# Side-chain swaps in an antibody Fv against a Kanagawavirus DUF7355 protein

The surface this antibody Fv covers is a mostly helical patch on a DUF7355 domain-containing protein from Kanagawavirus. Small and hydrophobic residues lie among charged and polar ones, and a few loop residues complete the site. Every structure and binding outcome described here comes from computational prediction, not from measurement.

Target: MFPKIQEVVDVVFRQVLSNHIRQKLDSSVEAKIHAEVTGVLNIMYGDFVERVEIKHTSFTSYIEVHFNAEDPYIVWVEFDLTTATSSKGFI

Starting design: VH: QVQLVQSGSELKKPGASVKVSCKASGYNIADRIMNWVRQAPGQGLEWMGWIILKAERITYAQGFTGRFVFSLDTSVSTAYLQISSLKAEDTAVYYCARKDDDDGDITLDDLLMEVWGQGTTVTVSS VL: DIQMTQSPSTLSASVGDRVTITCRASQSIVNFLAWYQQKPGKAPKLLIYKASTLQSGVPSRFSGSGSGTEFTLTISSLQPDDFATYYCQQYSSRYITFGQGTKLEIK

Binder residues are labelled VH or VL, and numbering is sequential along each chain. Each variant is compared with the reference, the best design so far, which is initially the starting design.

## VL V30T

VL Val30, in CDR-L1, rests against target Ala31 and Lys32. Swapping it for threonine is predicted to be deleterious. Thr30 keeps only the Ala31 contact, although VL Arg94 gains a backbone hydrogen bond to target Asn42. Threonine has valine's shape with a hydroxyl in place of a methyl, so lost nonpolar contact is the likely cost.

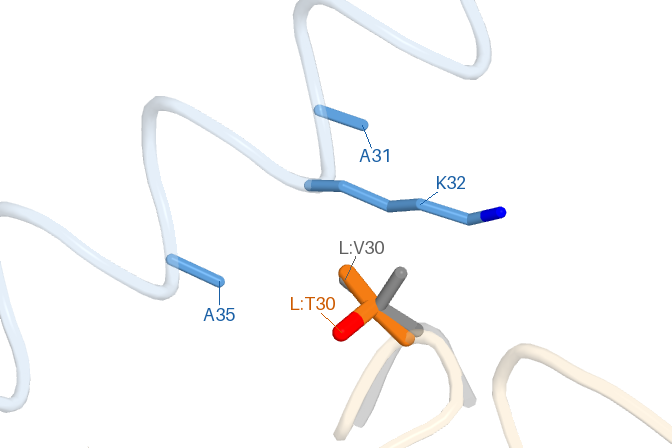
VL V30T beside target Ala31, Lys32 and Ala35, with the old side chain gray, the new one orange and target residues blue. These views use one predicted model apiece and draw its polar contacts as dashes; the text goes by what most predictions agree on, which may be fewer bonds.

## VL F32W

Tryptophan replaces VL Phe32, whose ring lies against target Ala35 and Glu36. The predicted effect is strongly negative. The complex can no longer be modelled reliably, so the new contacts are unknown, but the larger ring may not fit against the helix.

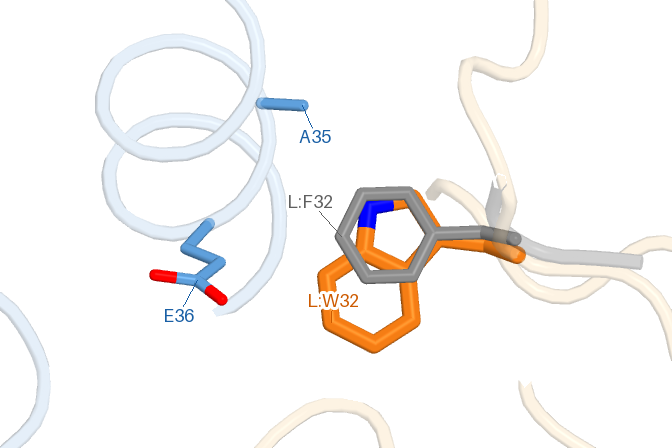
VL F32W with target Ala35 and Glu36.

## VL N31S

VL Asn31, which only grazes target Lys32, becomes serine. Predicted binding is unchanged, and the reference stays. Ser31 is just as loosely engaged with the lysine, suggesting that neither neutral polar side chain contributes much.

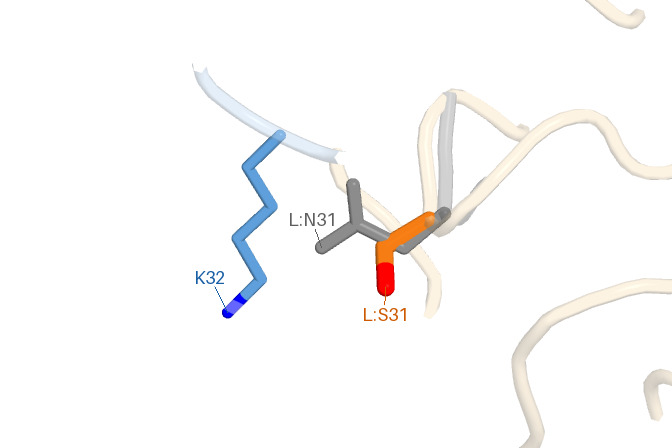
VL N31S with target Lys32.

## VL V30I

Isoleucine adds one carbon to VL Val30, which contacts target Ala31 and Lys32. The swap is predicted to be neutral and is not kept. Ile30 holds both contacts, so it apparently supplies the same useful nonpolar surface, with no reward for its extra size.

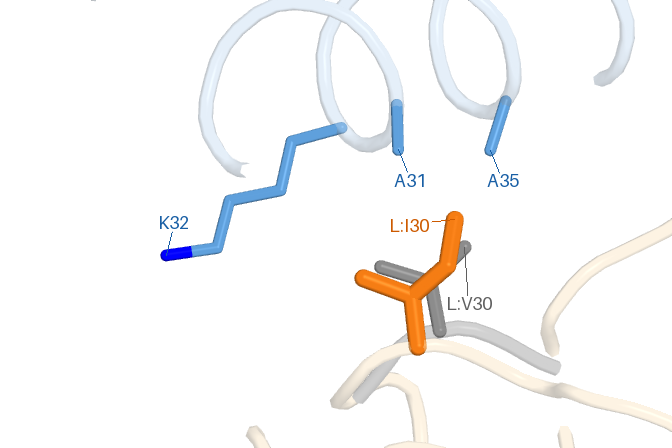
VL V30I with target Ala31, Lys32 and Ala35.

## VH L111D

VH Leu111, in CDR-H3, is one of the hydrophobic side chains gathered around target Ile43. Aspartate in its place is predicted to destabilize the complex severely. No dependable binding arrangement emerges. A carboxylate here would probably have to shed water without finding a polar partner, while also removing leucine's hydrophobic contact.

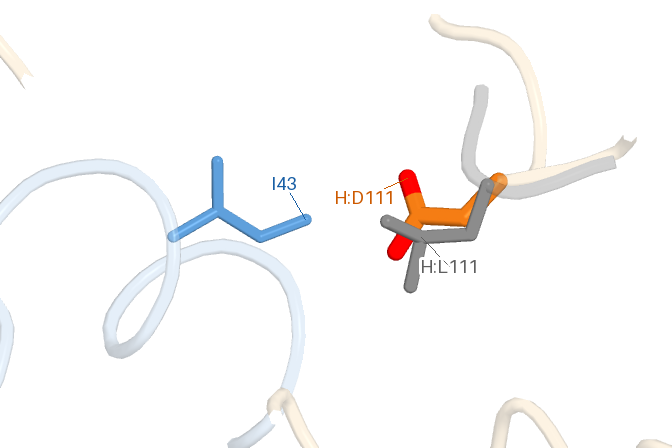
VH L111D with target Ile43, the variant superimposed on the pose of the reference.

## VH I33M

VH Ile33, in CDR-H1, also meets target Ile43. With methionine here, predicted binding is essentially unchanged, and isoleucine stays. Met33 still contacts Ile43, while VH Ile106 loses its backbone hydrogen bond to target Gln15. The position seems to tolerate a different hydrophobic shape.

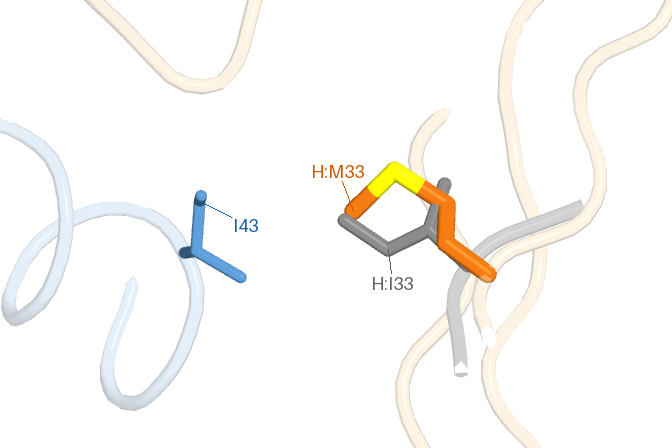
VH I33M with target Ile43.

## VH E56R

Arginine reverses the charge of VH Glu56, a CDR-H2 residue that brushes target Met1. The predicted effect is neutral, so the reference stands. Arg56 makes no consistent contact with the target, and charge probably matters little at so peripheral a position.

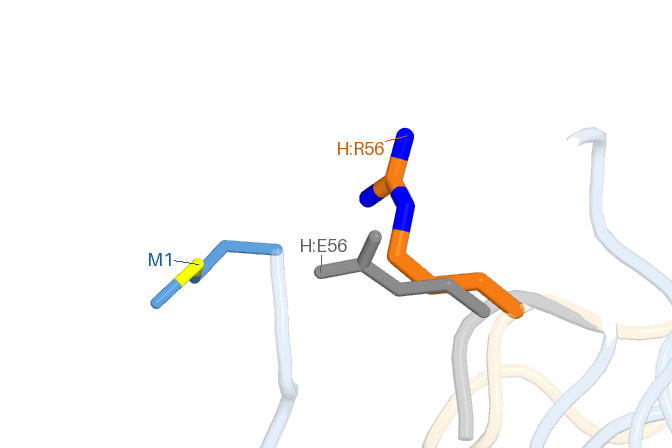
VH E56R with target Met1.

## VL S92D

VL Ser92, in CDR-L3, lightly touches target Ala35 and Gly39. Changing it to aspartate reduces predicted binding. Asp92 retains only a faint contact with Ala35, though VH Arg57 now reaches target Tyr45. Alanine and glycine offer no complementary charge, so a carboxylate is probably costly to place beside them.

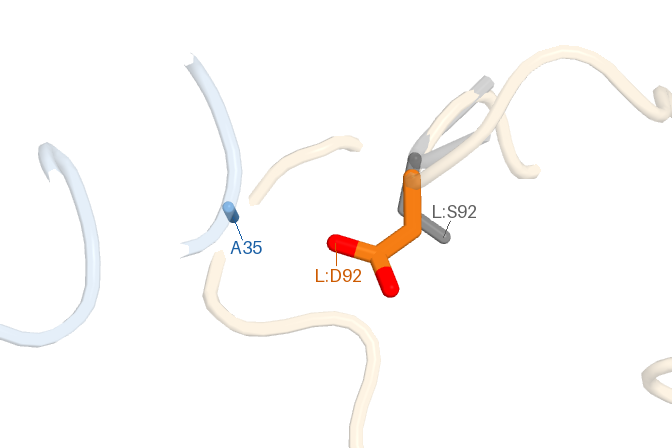
VL S92D with target Ala35.

## VL V30N

Asparagine takes the place of VL Val30 against target Ala31 and Lys32. The predicted effect is negative. Asn30 merely skims Ala31, Lys32 and Ala35, and VH Leu108 loses its contact with target Glu36. Taken with threonine and isoleucine, this suggests that VL position 30 prefers a nonpolar side chain.

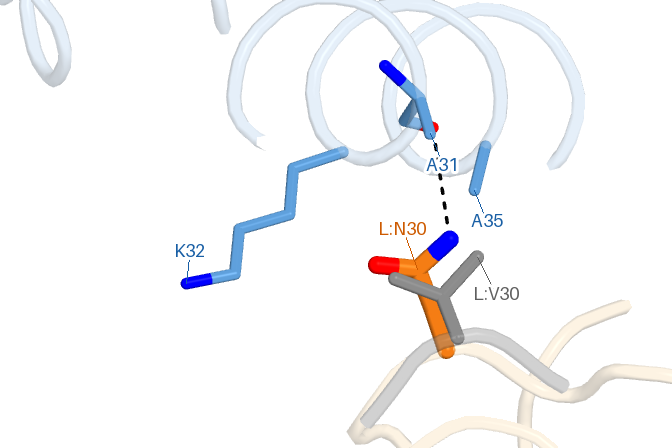
VL V30N with target Ala31, Lys32 and Ala35.

## VH L108H

VH Leu108, in CDR-H3, sits against target Glu36 and Gly39. A swap to histidine is predicted to be highly deleterious. The binder's placement becomes too uncertain to assign contacts. Glycine leaves a shallow hollow on a helix, which leucine plausibly fills better than a flat, polar ring can.

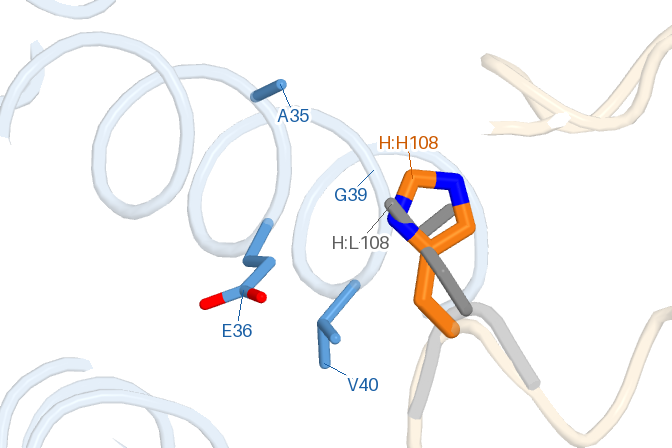
VH L108H with target Ala35, Glu36, Gly39 and Val40.

## VH T107N

VH Thr107, in marginal contact with target Gln15, Val40 and Ile43, becomes asparagine. This is predicted to destabilize the complex. Asn107 makes the same light contacts, so they do not explain the result. Threonine's branched side chain may help to shape CDR-H3.

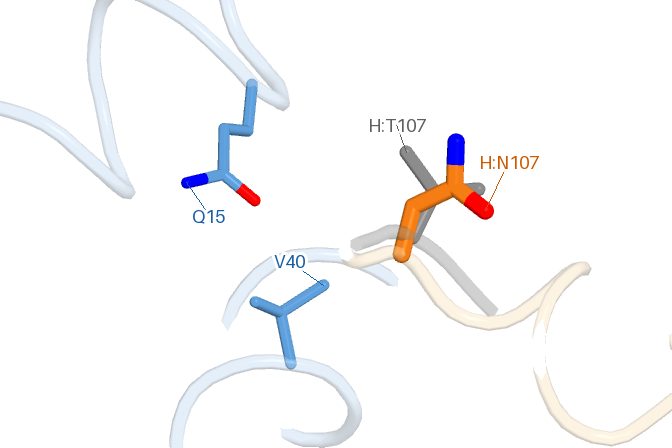
VH T107N with target Gln15 and Val40.

## VL N31D

Aspartate replaces VL Asn31, at the fringe of target Lys32. Predicted binding is improved, and this variant becomes the reference. Asp31 forms a salt bridge with Lys32, and VL Phe32 gains contact with the same lysine. Because aspartate is close to asparagine in size and serine makes no difference here, the negative charge is the likely source of the gain.

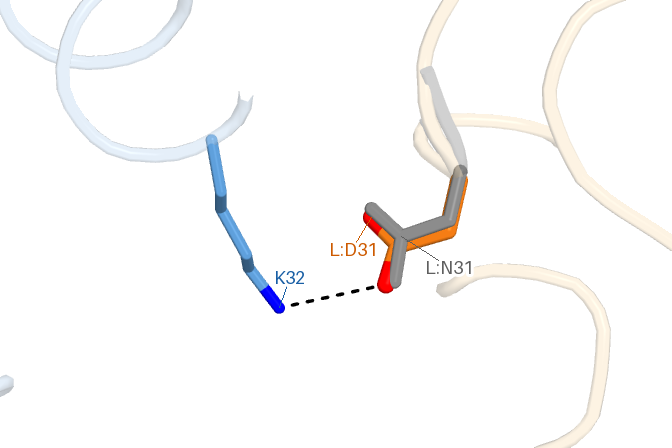
VL N31D with target Lys32.

## VL S92V

In the reference carrying VL Asp31, valine replaces VL Ser92, which skims target Ala35 and Gly39. The swap is predicted to be beneficial, making VL N31D+S92V the reference. Val92 still touches those residues only lightly. Elsewhere, VH Arg57 trades its packing against target Met44 for a hydrogen bond to that residue's backbone.

The local contacts offer no clear explanation. One reading, consistent with the aspartate result, is that a small nonpolar side chain suits this uncharged stretch of helix.

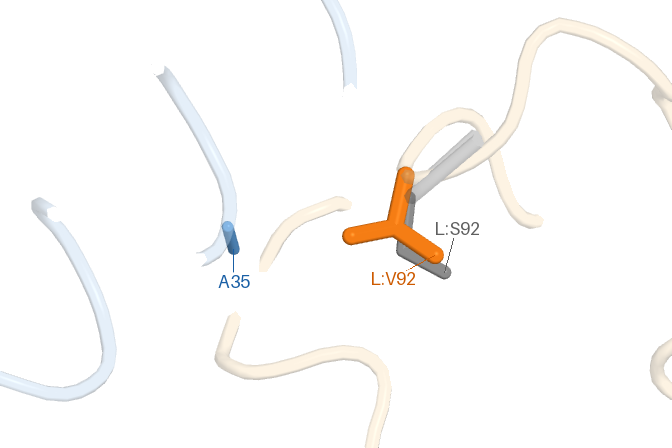
VL S92V with target Ala35.

## VH I33L

VH Ile33, lying against target Ile43, is exchanged for its isomer leucine. The predicted effect is neutral, and the swap is not carried forward. Leu33 makes only slight contact with Ile43, while VH Arg57 regains its packing against target Met44. As with methionine, the exact hydrophobic shape appears unimportant.

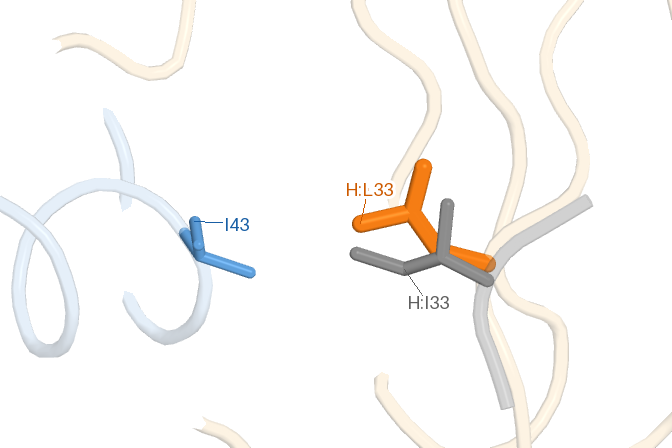
VH I33L with target Ile43.

## VL F32L

In the current reference, VL Phe32 lies against target Lys32 and Glu36. With leucine instead, predicted binding is reduced. Leu32 loses the Glu36 contact and only brushes target Lys32 and Ala35. Leucine probably covers too little of the helix, whereas tryptophan may be too bulky.

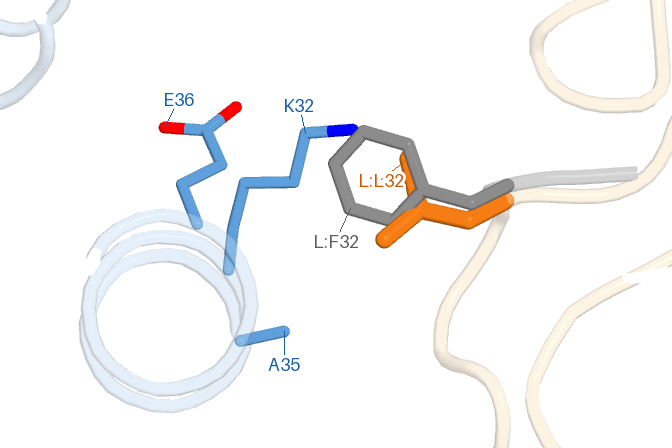
VL F32L with target Lys32, Ala35 and Glu36.

## VL N31D+S92V

The best design overall carries VL N31D+S92V and leaves VH unaltered. Its predicted binding is greatly improved over the starting design, and its interface is modelled with moderate confidence.

Final design: VH: QVQLVQSGSELKKPGASVKVSCKASGYNIADRIMNWVRQAPGQGLEWMGWIILKAERITYAQGFTGRFVFSLDTSVSTAYLQISSLKAEDTAVYYCARKDDDDGDITLDDLLMEVWGQGTTVTVSS VL: DIQMTQSPSTLSASVGDRVTITCRASQSIVDFLAWYQQKPGKAPKLLIYKASTLQSGVPSRFSGSGSGTEFTLTISSLQPDDFATYYCQQYVSRYITFGQGTKLEIK

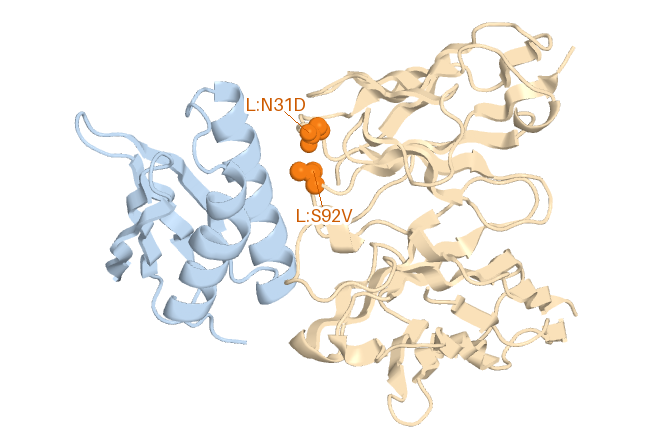
The final complex, with the target pale blue, the binder pale orange and the side chains of VL N31D+S92V as orange spheres.

## What this target wants from a binder

The predictions favor a hydrophobic center. VH Ile33, Trp50, Ile106 and Leu111 surround target Ile43, while VH Leu108 covers target Glu36 and Gly39. VH position 33 also accepts methionine or leucine. Alongside this center, the predictions favor phenylalanine at VL 32, valine or isoleucine at VL 30, valine at VL 92, and threonine over asparagine at VH 107.

Charge is favored where the target offers a partner, most clearly for VL Asp31 facing target Lys32. The modelled interface also pairs VH Asp105 with target Arg14 and VL Arg94 with target Asp47, and VH Arg57 hydrogen-bonds to the backbone of target Met44, although no variant tests these binder residues.

The swaps to avoid are those that bring polarity or unpaired charge to nonpolar contacts, or that resize a well-fitted ring. The largest predicted losses come from aspartate at VH 111, histidine at VH 108 and tryptophan at VL 32. Polar residues at VL 30, aspartate at VL 92 and leucine at VL 32 are also disfavored.